Mutating a helical minibinder against a DUF4340 protein

The starting design is a 73-residue minibinder with two helices joined by a loop. Its target is a DUF4340 domain-containing protein from a Deltaproteobacteria bacterium.

Target: MTWWRATAYLGLFIGLTAYYVASEPGSGGSAPATPPPHAFLGVTSASVRTVSVQRGAVTLEAVRDGERWRVERPANVHVPSDLVAALVEQLAELPAVEVVDEHGESAAQFGLEPPEAHVTFMLADGRSVGVALGARNPAQTAAYGRVDGTTRVVLLGLNVLYYENLLTQAARPSNG

Starting design: MIIKIIIKFLQFIQKLREKLMKKIQKKIQKNKGNKGDDEVTKEFRKFRKFFKLMEKIQIKMAKQLKELAKKMK

Structure prediction before any mutation:
């Protein structure tokens, strides 16, 4: 009984993937009208030297070590270097985002007071950029976010929460 | 009707991503750094490619939902 629904979802997924690939500017016919990268935070992935991720009492700090990332705090924590890179790229390469509350009046309802998680980038030029991460939207397709020092609440892709959670879960003390 | 179908498809993709996330989380926790950093990294790279593709599809479908809603008015 359920295989018809699974087949329909699989067919829809394959069709949408093919549609996405066919309508994406390809190598042979690219369109120049893509949004500029980095519009959300105004930073490049290469400019980020240090990443700090906090969820509750758990904090992980990673530093760039050549072309790789190394966890500096807590000590003796190992994560794939590509995981830290994925979080950095997810936020730094993000184009302009959808604003859901320009004035931030309902930030607590979005899980931003206090934030459920917080990501801080320390840049090569000495600047710091922080992003508060809150609850997921009702459709479970995006997460609420807010750049430190701003009031607007925006929607972020859920991959930022996934990467942040993988990092903070790895930083949790072992129970035994 | 099409809008509801797209929303349900996005929710299905979301459930699949969460299952895969839990799987890679367990492998990271079991890998205490004693062995197999390359294996966990390779598996994460596969999951990351999948996650990036799903997010791009979600963004494009959300834009198309907005355009469909405008045209239906």
């Amino acid at each position: 009984m359920t295989w018809w629904r699974a087949t329909a979802y699989l067919g829809l997924f394959i069709g949408l993937t093919a549609y996405y690939v066919a309508s994406e500017p390809g190598s042979g016919g690219s369109a120049p009208a893509t949004p500029p990268p980095h519009a959300f935070l105004g930073v490049t992935s290469a400019s980020v030297r240090t990443v700090s991720v906090q969820r509750g009492a758990v904090t992980l700090e990673a530093v760039r070590d050549g072309e790789r990332w190394r966890v500096e705090r807590p000590a003796n924590v190992h994560v794939p270097s590509d995981l830290v890179a994925a979080l950095v790229e997810q936020l730094a390469e993000l184009p302009a985002v959808e604003v859901v509350d320009e004035h931030g009046e309902s930030a607590a309802q979005f899980g931003l007071e206090p934030p459920e998680a917080h990501v801080t980038f320390m840049l090569a030029d000495g600047r710091s950029v922080g992003v508060a991460l809150g609850a997921r939207n009702p459709a479970q397709t995006a997460a609420y976010g807010r750049v430190d020092g701003t009031t607007r609440v925006v929607l972020l892709g859920l991959n930022v929460l996934y990467y942040e959670n993988l990092l903070t879960q790895a930083a949790r003390p072992s129970n035994g | 009707m099409i809008i509801k179908i797209i929303i349900k498809f996005l929710q299905f993709i979301q459930k699949l991503r969460e299952k895969l996330m839990k799987k890679i989380q367990k492998k990271i926790q079991k890998n205490k750094g004693n062995k197999g950093d390359d294996e966990v990294t390779k598996e994460f790279r596969k999951f990351r490619k999948f996650f990036k593709l799903m997010e791009k599809i979600q963004i494009k479908m959300a834009k198309q939902l907005k355009e469909l809603a405008k045209k239906m008015k």

The binder's first helix lays Arg17, Met21, Ile24 and Gln25 along the target's Tyr162 and Leu166. Its second helix sets Phe44 against the target's Asp82, Leu83, Ala86 and Tyr163, while binder Arg45 and Arg48 form salt bridges with target Asp82 and Glu89. Both helices also touch the target's N-terminal helix, around Phe13.

Every structure and outcome here comes from computation, and none is a measurement. Each mutant is compared with its parent, the best design so far, and all mutations are in the binder.

1. What does F44Y/F51N/K66R do to the starting design? Predicted affinity is about the same, so the parent stays. The binder shifts, with Tyr44 touching the target's Pro80 but leaving its Ala86 and Tyr163. Binder Asn51 hydrogen-bonds to target Asn159, and binder Arg66 finds a salt bridge with target Glu98. Some packing disappears elsewhere, so gains and losses may cancel.

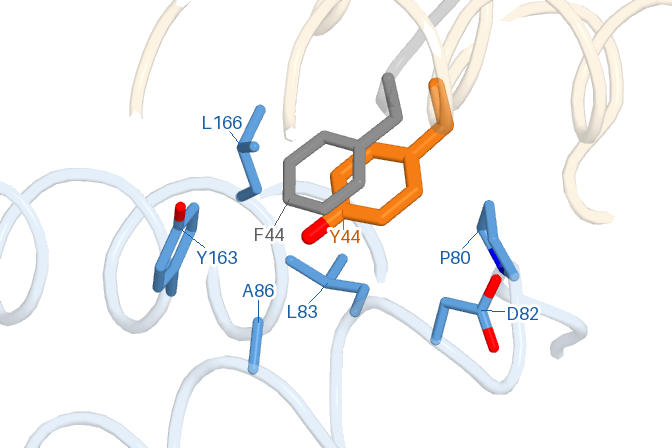
F44Y near the target's Pro80, Asp82, Leu83, Ala86 and Tyr163, with the old side chain gray, the new one orange and target residues blue. Throughout, dashed lines are the polar contacts of just the one model drawn; the text goes by what most predictions agree on, which may be fewer bonds.

2. How does R17V/M21R/F44Y fare? It is predicted to bind worse and is dropped. No reliable pose emerges, so only the parent's contacts offer clues. Valine cannot make the side-chain hydrogen bond from binder Arg17 to target Asn159, and Arg21 brings a charge to where methionine lay on the target's Tyr162 and Leu166. Either could hurt, but the mutations are not tested separately.

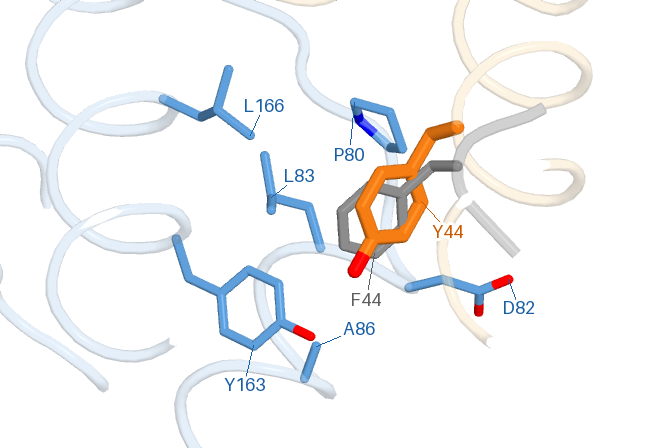
F44Y with the target's Pro80, Asp82, Leu83, Ala86, Tyr163 and Leu166.

3. What comes of Q14T/Q25F/R45Q? Computed binding holds level, and the parent is kept. The shorter Thr14 gives up a hydrogen bond to the target's Tyr162, while Phe25 covers the target's Leu166 and Gln169 as glutamine did. At target Asp82, binder Gln45 makes a hydrogen bond in place of the salt bridge. The binder's Arg48 now pairs with that aspartate, which may compensate.

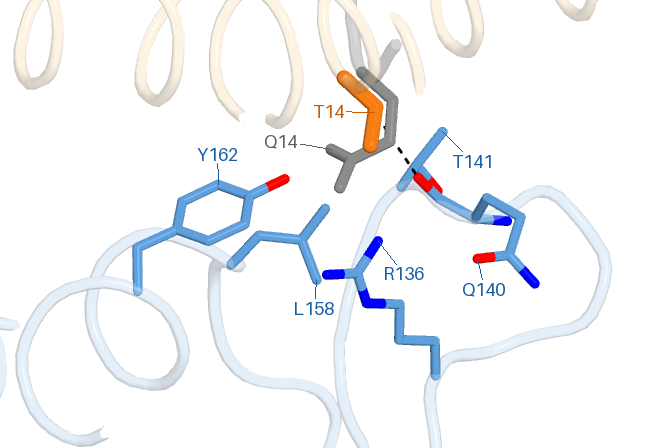
Q14T among the target's Arg136, Gln140, Thr141, Leu158 and Tyr162.

4. Does Q64Y alone make a difference? The mutant scores about even with the parent and is set aside. Binder Gln64 hydrogen-bonded to the target's Tyr19, whereas the new tyrosine finds no lasting partner. That bond seems to matter little, although new packing between binder Ile57 and target Phe13 could offset its loss.

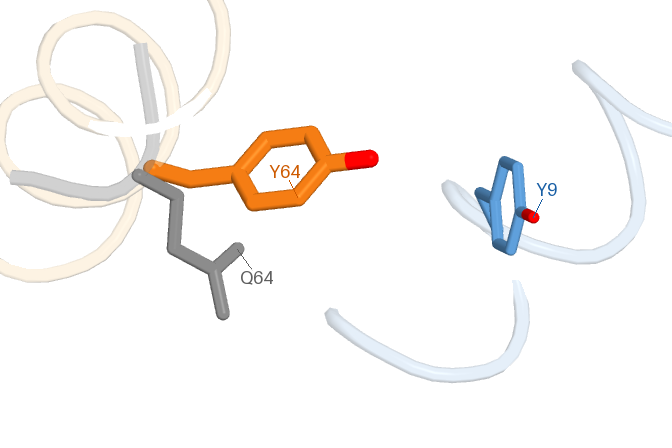
Q64Y and the target's Tyr9, with the old binder superimposed on the new pose.

5. What happens with E18Y/Q25W/K60E? Predicted affinity barely moves, leaving the parent in place. Binder Tyr18 and Glu60 both disengage, giving up a salt bridge to the target's Arg136, a hydrogen bond to its Ser23 and some packing. Binder Trp25 still lies on target Leu166 and Gln169, so there appears to be room for a large ring. A new salt bridge from binder Lys52 to target Glu89 may help balance the losses.

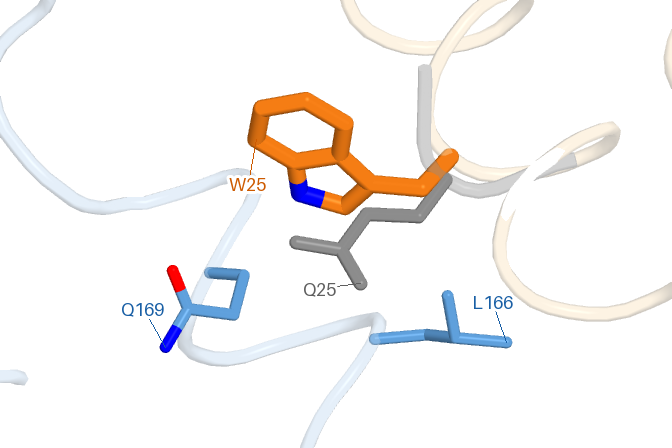
Q25W beside the target's Leu166 and Gln169.

6. Where does R17Y/K32S/F50G land? It scores below the parent and is discarded, with no dependable model of the complex. In the parent, binder Arg17 touches target Asn159 and Tyr162, and binder Lys32 only grazes target His78. Glycine at 50 removes a ring that rested on the target's Phe13 and tends to destabilize helices, making it a plausible but unproven culprit.

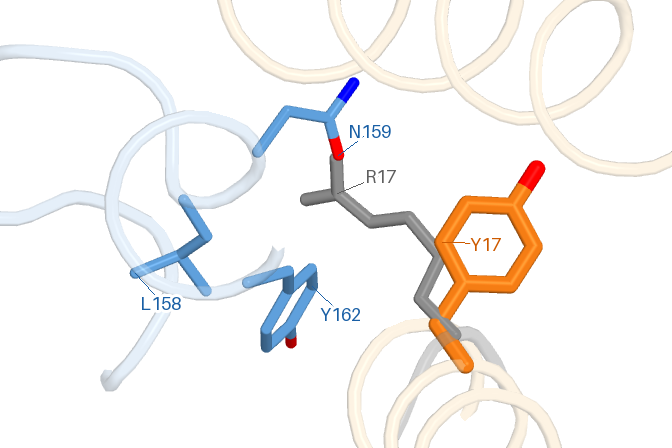
R17Y with the target's Leu158, Asn159 and Tyr162.

7. What is the effect of M21T? Predicted affinity increases sharply, and this mutant becomes the parent. Threonine touches the same target residues as methionine, Tyr162 and Leu166, but new packing appears around it. The binder's Phe47 reaches target Leu166, its Phe51 meets target Tyr162, and its Leu10 meets target Thr141. A smaller side chain at 21 probably lets both binder helices settle more snugly against the target.

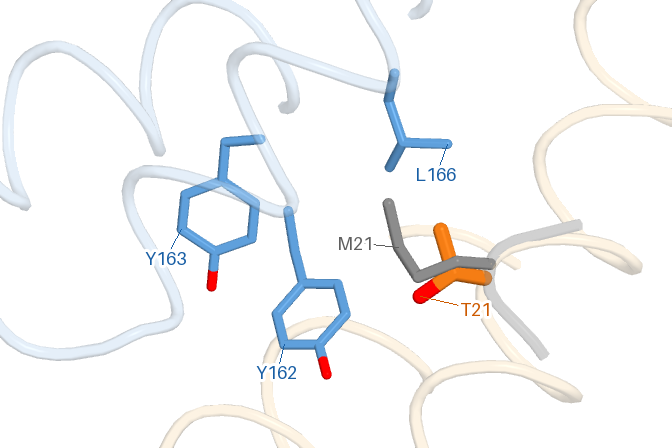
M21T next to the target's Tyr162, Tyr163 and Leu166.

8. How does the new parent take F44Y/R45M/F47A? Computed binding goes down steeply, so the mutations are not kept. The bound arrangement is too uncertain to read. Still, methionine cannot replace the salt bridge from binder Arg45 to target Asp82, and Ala47 lacks the ring that lay on target Leu166. Tyr44 was tolerated in the first mutant, so it cannot simply be assigned the blame.

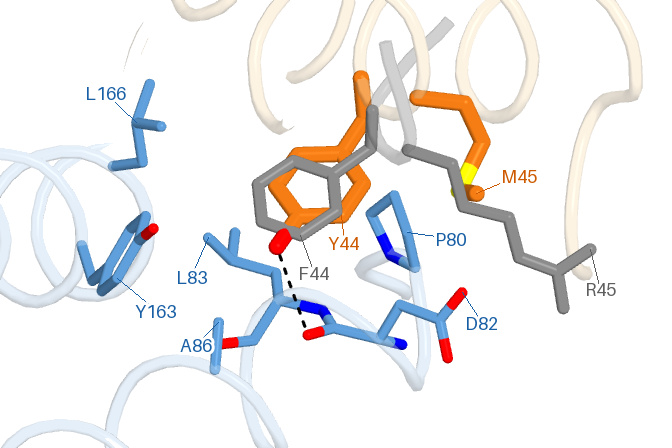
F44Y and R45M near the target's Pro80, Asp82, Leu83, Ala86 and Tyr163.

9. What about I13T/I28K/G33A? This mutant is predicted to bind far worse, and the parent stands. Binder Thr13 loses the contact that isoleucine had with the target's Phe13. Binder Lys28 trades packing on the target's Val79 and Pro80 for a hydrogen bond to the backbone of its His78, and binder Ala33 has no regular partner. The loss of hydrophobic contact at two separate sites is a likely explanation.

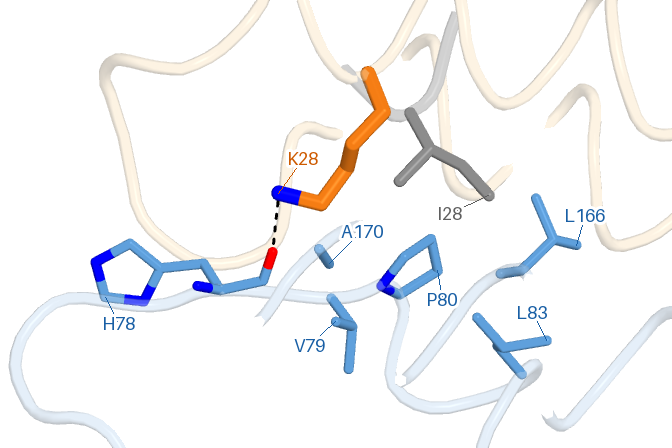
I28K with the target's His78, Val79, Pro80, Leu83, Leu166 and Ala170.

10. How does T21I compare with the parent? It is computed to be unfavorable, so threonine stays. Isoleucine still touches the target's Tyr162 and Leu166, but the binder's Phe47 loses target Leu166, its Leu10 loses target Thr141, and its Ile28 loses target Val79. Isoleucine is branched like threonine, yet larger and without a hydroxyl. Together with methionine, it suggests that extra hydrophobic bulk here disrupts the surrounding fit.

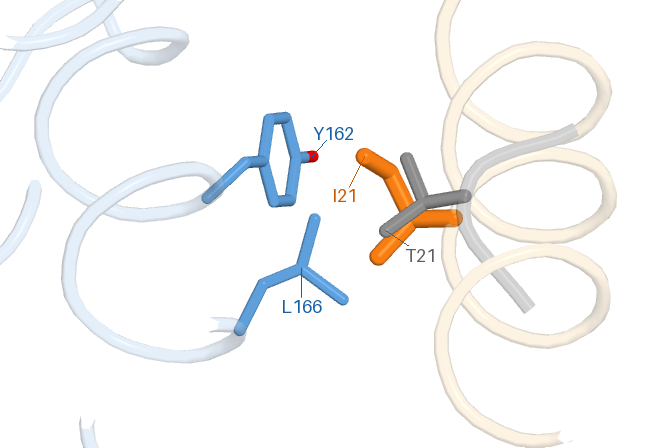
T21I against the target's Tyr162 and Leu166.

11. Does R48K change anything? Predicted affinity is essentially unchanged, and arginine is retained. Like arginine, the binder's lysine lies across the target's Ala86 and forms a salt bridge with its Glu89. Either long, positively charged side chain seems able to do this job.

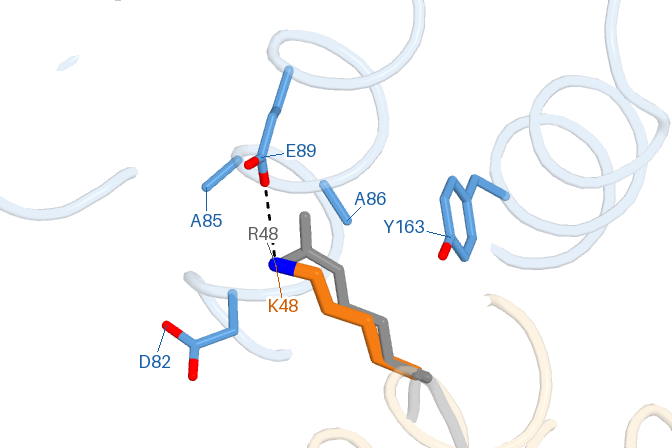
R48K with the target's Asp82, Ala85, Ala86, Glu89 and Tyr163.

12. What follows from F9I/R17M/F51M? Computed binding goes up, and all three mutations pass into the new parent. Binder Ile9 keeps the target's Leu16 but leaves its Phe13. Binder Met17 and Met51 both rest on target Tyr162, and the hydrogen bond to target Asn159 is lost at 17 but kept at 51, where it involves backbone. Flexible, nonpolar methionines may fit well around the tyrosine ring, but the contacts mostly show losses and do not explain the gain.

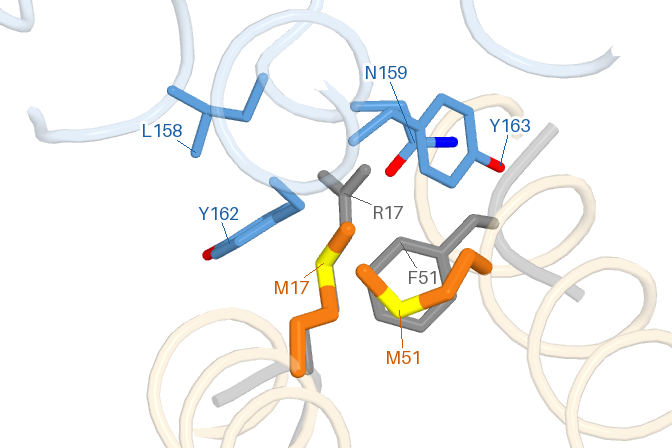
F51M and R17M around the target's Leu158, Asn159, Tyr162 and Tyr163.

13. How does Q14F turn out? It scores much like the parent and is not adopted. Binder Gln14, which now hydrogen-bonds to the target's Gln140, gives way to a ring lying against that residue and target Arg136. Binder Glu18 also regains a hydrogen bond to target Tyr162. Packing apparently serves about as well as polar contact at 14.

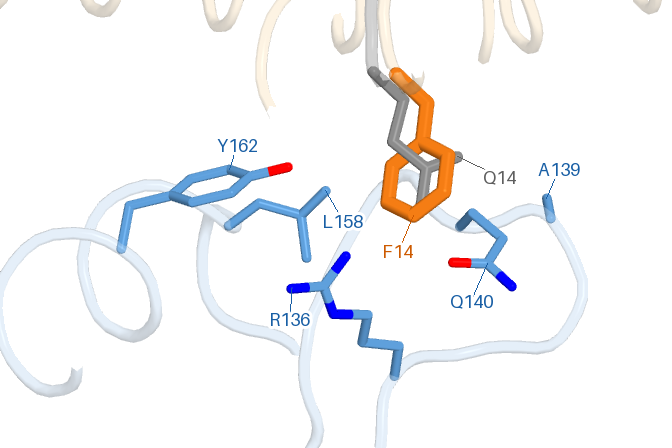
Q14F near the target's Arg136, Ala139, Gln140, Leu158 and Tyr162.

14. What does I13D/M51Q/Q64V bring? Predicted affinity decreases greatly, and the parent remains. The binder moves, placing its Asp13 against target Tyr9 and its Val64 against target Tyr20. Binder Gln51 leaves target Tyr162 for Asn159 and Tyr163, while binder Phe47 and Ile28 come away from target Leu166 and Val79. A charge near the target's hydrophobic N-terminal helix or a polar group at 51 might drive the shift, but neither is isolated.

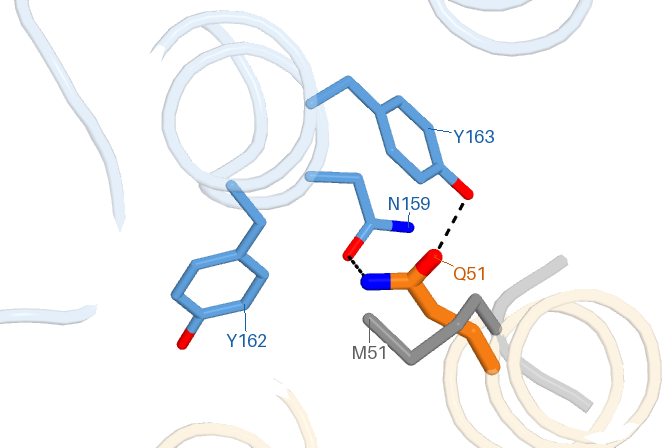
M51Q with the target's Asn159, Tyr162 and Tyr163.

15. What is the result of I24M/Q25L/N34G? The mutant scores above the parent and replaces it. Its partners hardly change: binder Met24 sits on target Leu166, binder Leu25 on target Leu166 and Gln169, and binder Gly34 just brushes target His78. Leucine may suit this nonpolar surface, and glycine may relax the loop. However, the earlier mutants with hydrophobic Phe25 or Trp25 showed no gain, and no single mutation can take the credit.

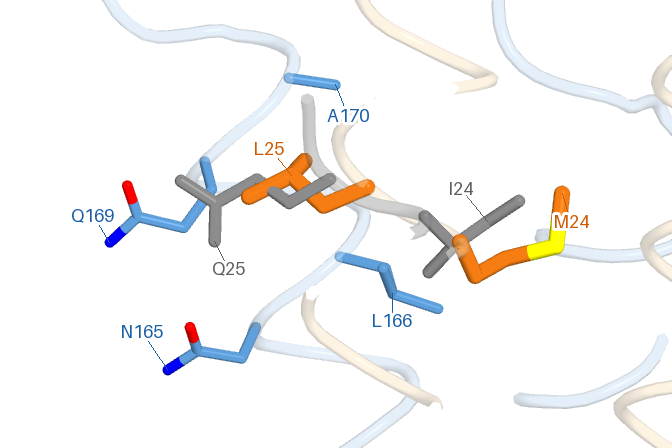
Q25L and I24M beside the target's Asn165, Leu166, Gln169 and Ala170.

16. And how does Q14R/R48K/M61L do? Computed binding stays about where it was, so the parent is kept. Binder Arg14 preserves the hydrogen bond to target Gln140, and binder Lys48 the salt bridge to target Glu89. Binder Leu61 loses methionine's contact with target Leu16, while binder Lys52 gains a salt bridge to target Glu89. These look like modest exchanges that even out.

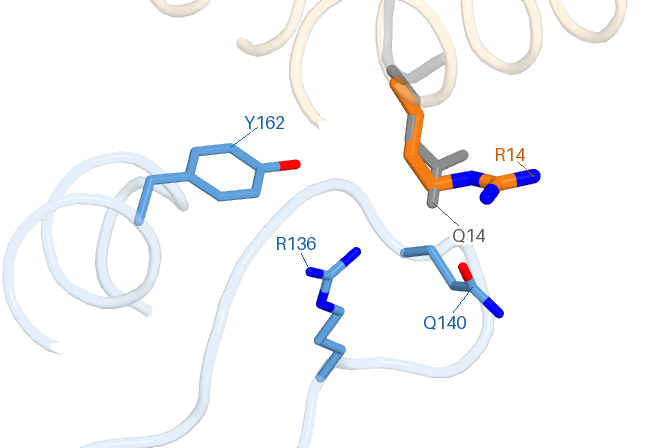
Q14R with the target's Arg136, Gln140 and Tyr162.

The best design overall is mutant 15, which carries F9I/R17M/T21 changes inherited from its parents, or in full, relative to the start, F9I/R17M/M21T/I24M/Q25L/N34G/F51M. It is predicted to bind far better than the starting design, and its modelled interface is confident.

Final design: MIIKIIIKILQFIQKLMEKLTKKMLKKIQKNKGGKGDDEVTKEFRKFRKFMKLMEKIQIKMAKQLKELAKKMK

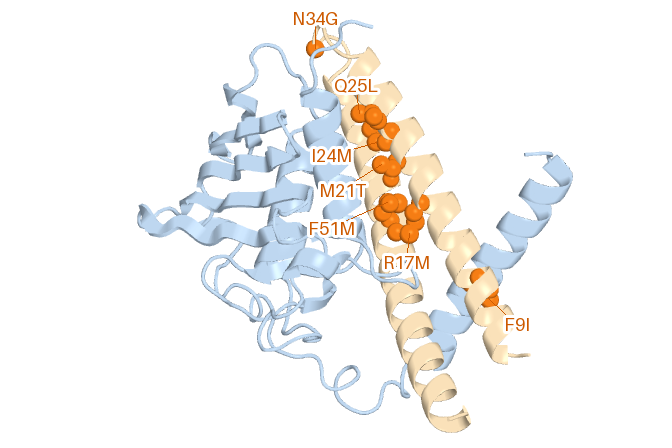
The whole final complex, with the target pale blue, the binder pale orange and side chains that differ from the start as orange spheres.

So what does this target want? The predictions favor close, mostly nonpolar packing around its Tyr162 and Leu166. The clearest preference is at binder position 21, where small threonine beats both methionine and isoleucine. Around it, the best design places Met17, Met24, Leu25, Phe47 and Met51, though their individual contributions are unresolved.

The predictions also favor keeping the binder's Ile28 and Phe44 on the target's surface from Val79 to Ala86, and its Phe50 and Met54 on target Phe13. Positive side chains at binder positions 45 and 48 complement the target's Asp82 and Glu89, with lysine as good as arginine at 48. Binder Glu55 supplies hydrogen bonds around the target's Gln90 and Asn159, while binder position 14 accepts varied side chains.

The main thing to avoid is extra bulk at binder position 21. Caution is also warranted with polar or charged residues at 13 and 28, and with stripping the rings from 47 and 50, although those changes lower predicted affinity only as parts of combined mutants.